The target is a PBP domain-containing protein from Nitrosomonadales, possibly a single domain of the full protein.

Target sequence: MAQLRTHRWTVLCIGLLCALTLTAHAEETPPLAVIVSNKPELAVVQQLAARELGQIFWRKKQYWQTGVRIHPVNLHAEHPLRIAFSKTILGSMPSEQADYWNGLYFHGTKPPYSVQSEEAVLRYVSATKGAIGYISICELDDRVKPLLWIEQNTVSTSKPDFDCQP

The binder is a helical minibinder of 79 residues.

Starting sequence: MTKEEKIDAVLEELYENAGPKRRKTLKNLIEDLRNAAEDGNPEMLSIVLNGIRKIFEELKKDPDFSGIFDPEFIDELFA

Co-folded model of the target and the binder:
């Protein structure tokens, strides 16, 4: 009576520990590349100042200097890269921004478009005039052009040295 | 009907009875609600529903709309 119960509890503890180790991966996100389309007529800009990222993603800056509308794109709120970007550039977790977005939306400005994957970011940014997004440095391809890099709370114009091997 | 479908139906009725400025706002809310629901985007859905709630609270006070929808029904939708 109870030996089967002790084995069940031991298995549950081991399973819980394995789940905890899997979630630790969120603390080691790769550097981010801030990207625009590789097609010049869609990119609209060739340079970006670091301070403009917050203005763009808070929707405080809505037009490029050319008059083209800025289309910022986010990963979904639980995505590790969204969390890293939001903490570094916007200064808070996505969940802490609800009052800001509620107020902005009520006055007629939508939050950045949200997608589920980095591939969706690449497709959107490469094909949409005036779009800007971010992905892992390790997912870069020739559809897009990086303008800025984000590593460990720092924004830089120089590509970080990072090993993308699994 | 889901809560989102009931809210969509109220928005459509308000749209049909609204003047030009309010029709644009209501059309945008309807489109945003449908897109957020289809995309399964809970962050955007929460933002849109909050915006709709605020518009409904304003319309409860508007004599042109005060008889169109039941305030208790609206309160229940957002409870």
């Amino acid at each position: 009576m109870a030996q089967l119960r002790t084995h069940r509890w031991t298995v549950l503890c081991i399973g819980l520990l394995c789940a905890l180790t899997l979630t630790a991966h969120a603390e080691e996100t790769p550097p981010l590349a801030v990207i625009v389309s590789n097609k010049p007529e869609l990119a609209v800009v060739q340079q970006l100042a670091a301070r403009e990222l917050g203005q763009i993603f808070w929707r405080k800056k809505q037009y490029w200097q050319t008059g083209v509308r800025i289309h910022p794109v986010n990963l979904h709120a639980e995505h590790p890269l969204r969390i890293a970007f939001s903490k570094t550039i916007l200064g808070s977790m996505p969940s802490e921004q609800a009052d800001y977005w509620n107020g902005l939306y009520f006055h007629g400005t939508k939050p950045p478009y949200s997608v589920q994957s980095e591939e969706a970011v690449l497709r959107y940014v490469s094909a949409t005039k005036g779009a800007i997004g971010y992905i892992s440095i390790c997912e870069l391809d020739d559809r897009v052009k990086p303008l800025l890099w984000i590593e460990q709370n720092t924004v830089s114009t120089s590509k970080p040295d990072f090993d993308c091997q699994p | 009907m889901t809560k989102e479908e009931k809210i969509d139906a109220v928005l459509e009725e308000l749209y049909e009875n609204a003047g030009p400025k309010r029709r644009k706002t209501l059309k945008n809310l309807i489109e945003d609600l449908r897109n957020a629901a289809e995309d399964g985007n809970p962050e955007m859905l929460s933002i849109v529903l909050n915006g709709i709630r605020k518009i409904f609270e304003e319309l409860k006070k508007d004599p042109d709309f005060s008889g169109i929808f039941d305030p208790e029904f609206i309160d229940e939708l957002f409870a």

The site includes the target's helical residues R82, W101, N102, Y105 and F106, along with loop residues K110 and P111. The binder meets it with its second and third helices. All structures and binding effects described here are inferred by computation, not observed.

Problem: Binder V48, in helix 3, rests against target Y105. What does V48W do?

Solution: It is expected to hurt greatly, and the model cannot place the binder reliably. Tryptophan is probably too bulky for the space beside Y105. The starting design remains the running best.

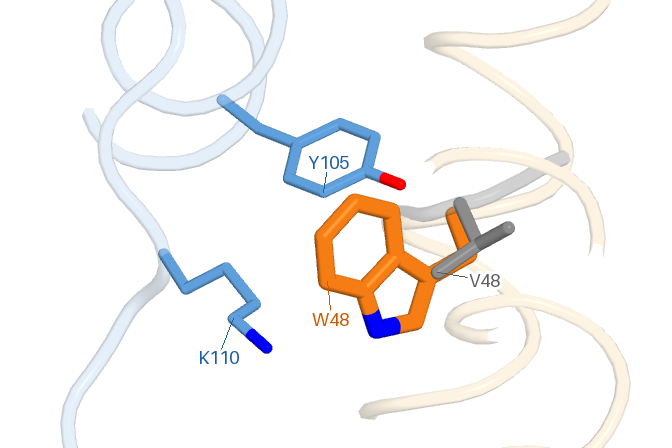
V48W is overlaid on the earlier pose near target Y105 and K110, with the old side chain gray, the new one orange and target residues blue. In every panel, a dashed line is a polar contact in that particular model; the text follows the consensus of the predictions, so the two can differ.

Problem: Binder E13, in helix 1, makes no lasting target contact, while K54, in helix 3, lies against target F106. How does E13K+K54R fare?

Solution: It ranks better and becomes the running best. K13 stays off the interface, and R54 keeps the F106 contact. Arginine's flat, charged tip may suit the aromatic ring, though either mutation could be responsible.

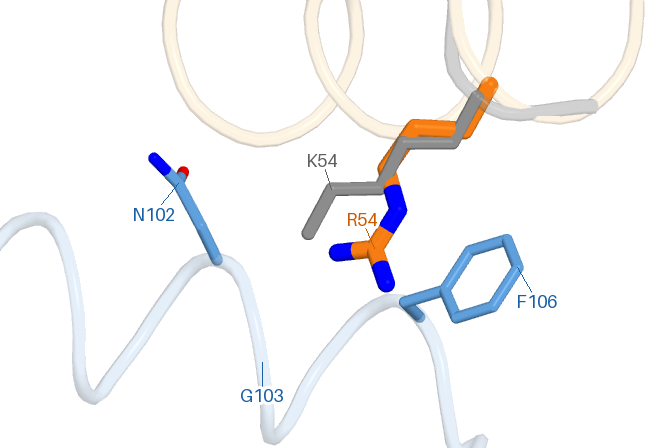
K54R is shown with target N102, G103 and F106.

Problem: Binder D39, in helix 2, only grazes target Q116. What follows from D39E?

Solution: The ranking is essentially unchanged, so the mutation is not kept. The longer acid brushes target Y113 instead, apparently exchanging one marginal contact for another.

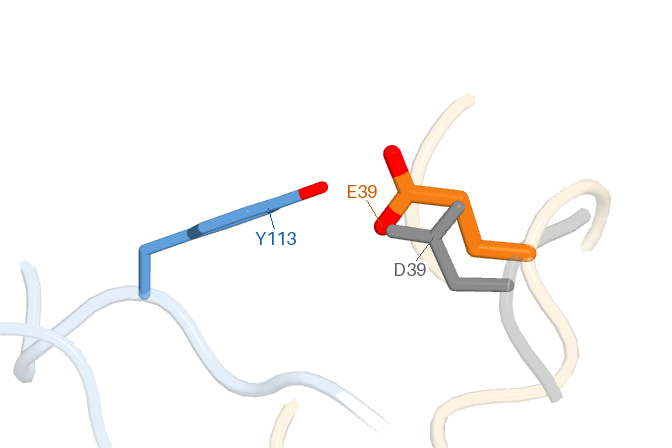
D39E is shown with target Y113.

Problem: Binder D32, in helix 2, sits against target Y105, hydrogen-bonds to it and forms a salt bridge with target K110. Binder R54 touches F106. What about D32M+R54K?

Solution: The pair is computed to be highly unfavorable, with no dependable bound arrangement, and is dropped. The starting design accommodated K54, so suspicion falls on methionine, which cannot reproduce aspartate's polar bonds.

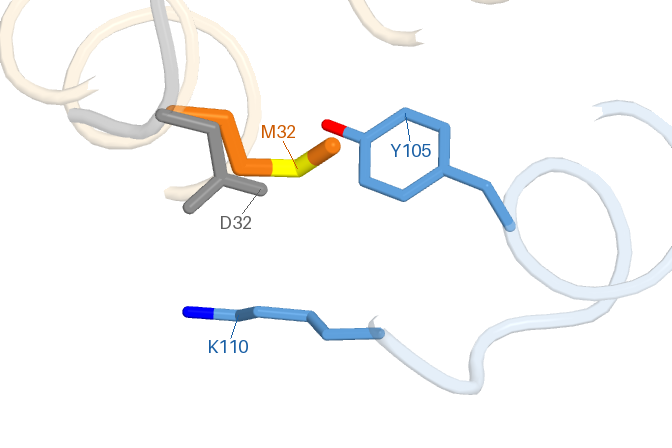
D32M is overlaid on the earlier pose near target Y105 and K110.

Problem: Binder R54 leans on target F106. How does R54H alone compare?

Solution: The modelled interaction gets weaker, and arginine stays. H54 still touches F106, so the contacts alone do not explain the loss. Histidine's shorter, mostly uncharged side chain may meet the ring less well.

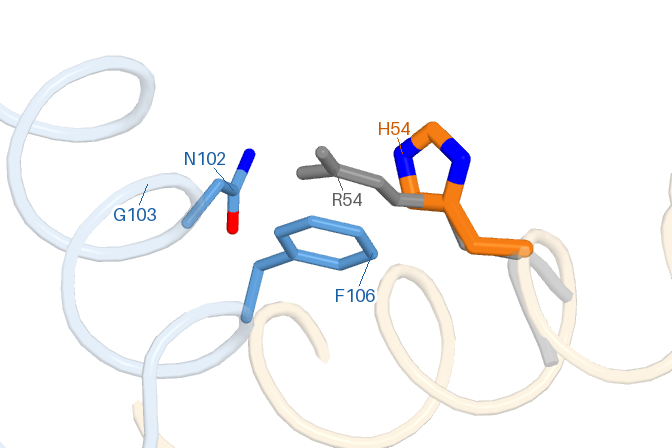
R54H is shown with target N102, G103 and F106.

Problem: Binder L29, in helix 2, makes a nonpolar contact with target Y105. What is the effect of L29M?

Solution: It is expected to help and joins the running best. M29 touches the same tyrosine, and its flexible, unbranched side chain plausibly fits the ring more closely.

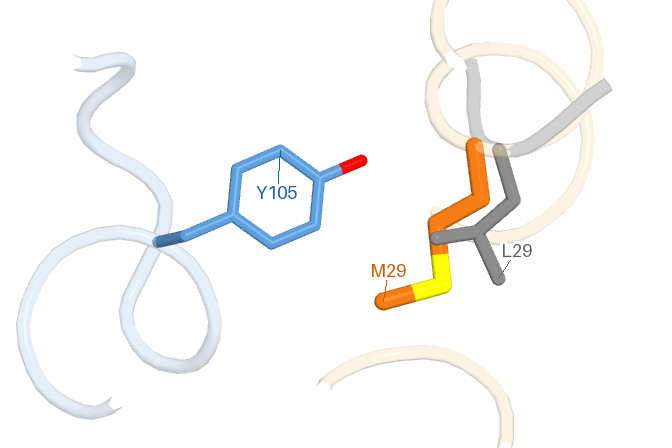
L29M is shown with target Y105.

Problem: Binder D32 bonds to target Y105 and K110, and E43, in helix 3, forms a salt bridge with target R82. What happens with D32E+E43D?

Solution: The variant is far less likely to bind, by the model, and is discarded without a trustworthy placement. Both charges survive, but one acid lengthens and the other shortens, suggesting that reach matters at one or both positions.

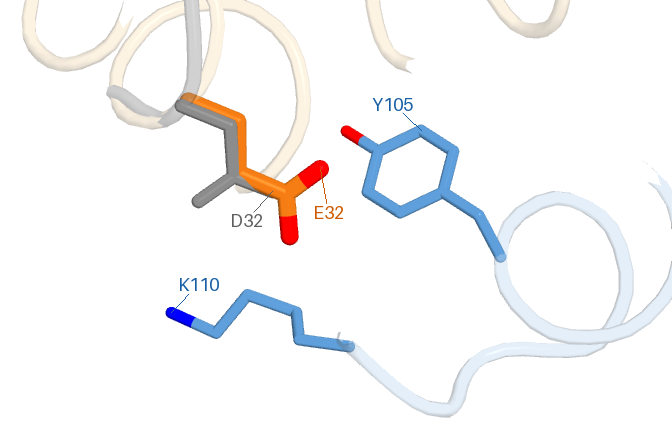
D32E is overlaid on the earlier pose near target Y105 and K110.

Problem: Binder M29 contacts target Y105, and E43 pairs with target R82. Where does M29S+E43D land?

Solution: It ranks far worse and is rejected, with the binding geometry left uncertain. Serine offers Y105 little nonpolar surface, and aspartate may fall short of R82. The two effects cannot be separated.

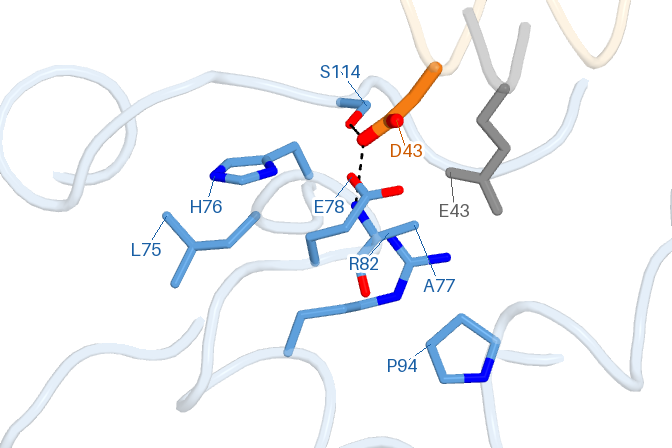
E43D is shown with target residues including A77, R82, P94 and S114.

Problem: Binder N41, in a loop, skims target S114, while R54 lies on F106. What comes of N41D+R54Q?

Solution: The pair is computed to be roughly neutral and is not adopted. Both contacts persist. Unless the mutations offset each other, position 54 can do without a positive charge, perhaps because glutamine also offers a flat tip on a flexible stem.

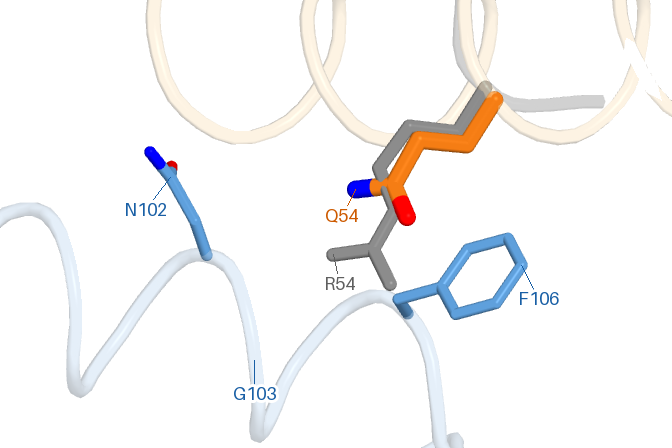
R54Q is shown with target N102, G103 and F106.

Problem: Binder T25, in helix 2, has no consistent target contact, and I55, in helix 3, touches target F106. How does T25K+I55Q perform?

Solution: The modelled interaction gets stronger, and both mutations enter the running best. K25 lies against F106 and hydrogen-bonds to its backbone. Q55 now only grazes that residue, while binder E58 gains contact with it. Lysine's reach is a plausible cause, though its contribution is not isolated.

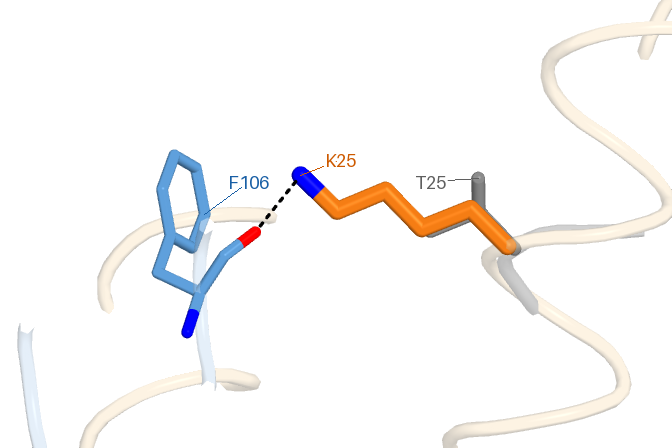
T25K is shown with target F106.

Problem: Binder N17, in helix 1, has no regular partner on the target. What does N17R do?

Solution: It ranks about the same and is left out. R17 finds no partner either, probably because it lies too far from the site.

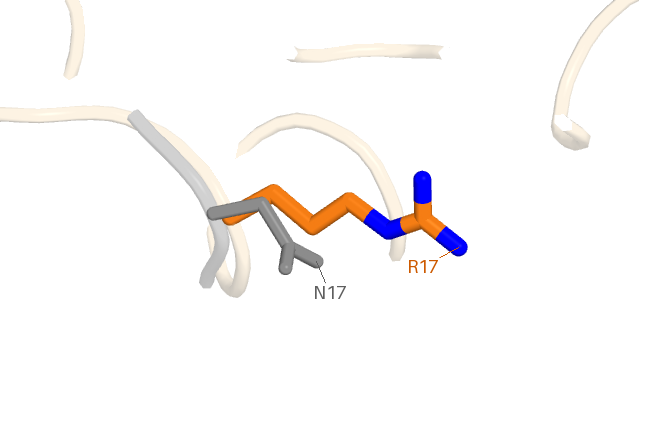
N17R is shown with no target residue close enough to draw.

Problem: Neither binder D39 nor loop residue S66 keeps a contact with the target in the running best. What about D39E+S66A?

Solution: The predicted effect is negligible, and neither is retained. E39 again brushes target Y113, while A66 makes no lasting contact. Both positions seem peripheral.

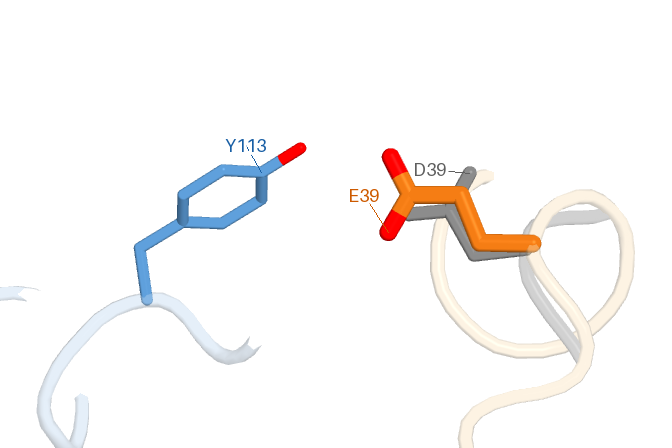
D39E is shown beside target Y113.

Problem: Binder E43 bridges to target R82, and R54 rests on F106. What results from E43D+R54V?

Solution: The pair is expected to hurt badly and is set aside. D43 loses the salt bridge and instead touches and hydrogen-bonds to target S114, while V54 still meets F106. Binder N41 gains a hydrogen bond to the S114 backbone and I47 reaches target P111, but M29 leaves Y105. The binder appears to shift, and the new contacts seem poor compensation, although either mutation could drive the loss.

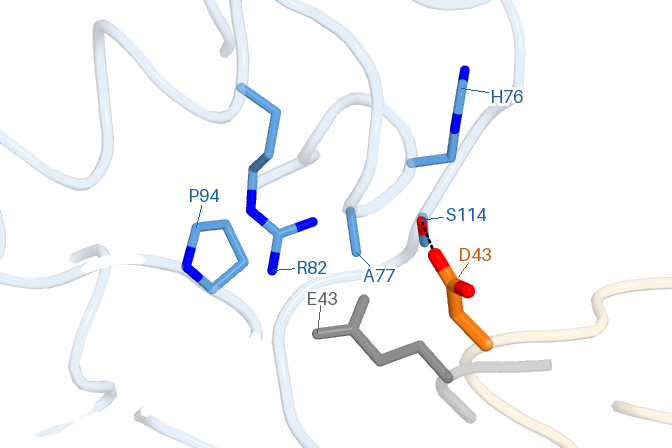
E43D is shown with target H76, A77, R82, P94 and S114.

Problem: Binder K25 touches target F106 and bonds to its backbone, and R54 contacts the same residue. How does K25T+R54K compare?

Solution: It is computed to be unfavorable, so K25 and R54 stay. K54 still touches F106, but T25 and binder E58 no longer do. Thinner coverage of F106 and the missing hydrogen bond may explain the decline, with neither reversal tested alone.

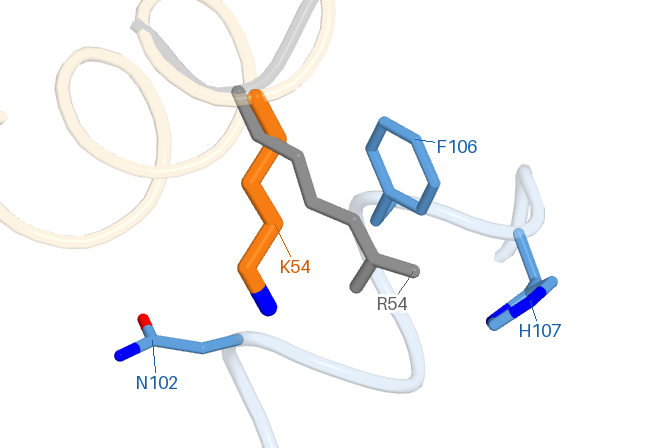
R54K is shown with target N102, F106 and H107.

Problem: Binder D32 engages target Y105 and K110, while M44, in helix 3, nestles against Y105 and P111. What does D32E+M44I bring?

Solution: The modelled interaction gets much weaker, no reliable complex emerges, and the pair is dropped. Glutamate may misplace the acid group, and branched isoleucine may fit poorly where methionine can bend.

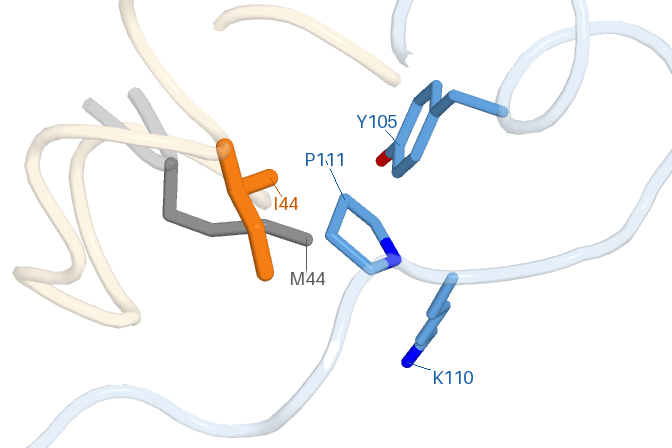
M44I is shown with target Y105, K110 and P111.

Problem: Binder D32 makes its polar bonds to target Y105 and K110, and N50, in helix 3, sits against target N102. How does D32Y+N50H fare?

Solution: It ranks far worse and is not kept, and the model is unsure where the binder sits. Tyrosine adds bulk and removes the charge facing K110, which could suffice, leaving histidine's effect unknown.

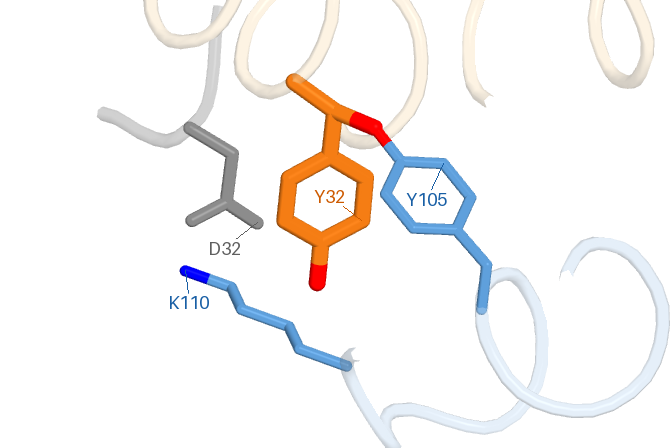
D32Y is overlaid on the earlier pose near target Y105 and K110.

The best design overall comes from round 10 and carries E13K+T25K+L29M+K54R+I55Q. It ranks far better than the start, and its interface is predicted with confidence.

Final sequence: MTKEEKIDAVLEKLYENAGPKRRKKLKNMIEDLRNAAEDGNPEMLSIVLNGIRRQFEELKKDPDFSGIFDPEFIDELFA

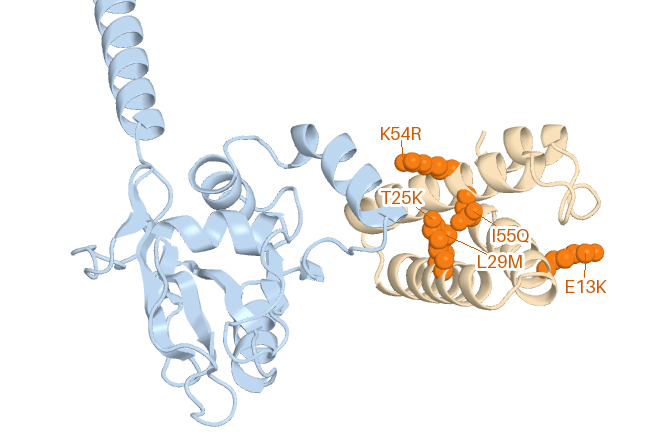
The final complex shows the target in pale blue and the binder in pale orange, with side chains that differ from the start as orange spheres.

The predictions favor a binder that surrounds target Y105 with nonpolar side chains of moderate size: M29, M44, I47 and V48, with M44 also meeting target P111 and I47 meeting W101. Methionine outranks leucine at 29, while tryptophan at 48 is best avoided. Binder N50 adds a contact with target N102.

They also favor two acids of particular lengths, binder D32 for target Y105 and K110, and binder E43 for target R82. Every variant altering either ranks far worse, even with the charge preserved, although each also carries a second mutation.

Around target F106, the model prefers long, flexible side chains, namely binder K25, R54 and E58. At 54, histidine is unfavorable, while glutamine appears tolerable. The mutations tried at binder positions 17, 39 and 66, on the rim or away from the site, make little predicted difference.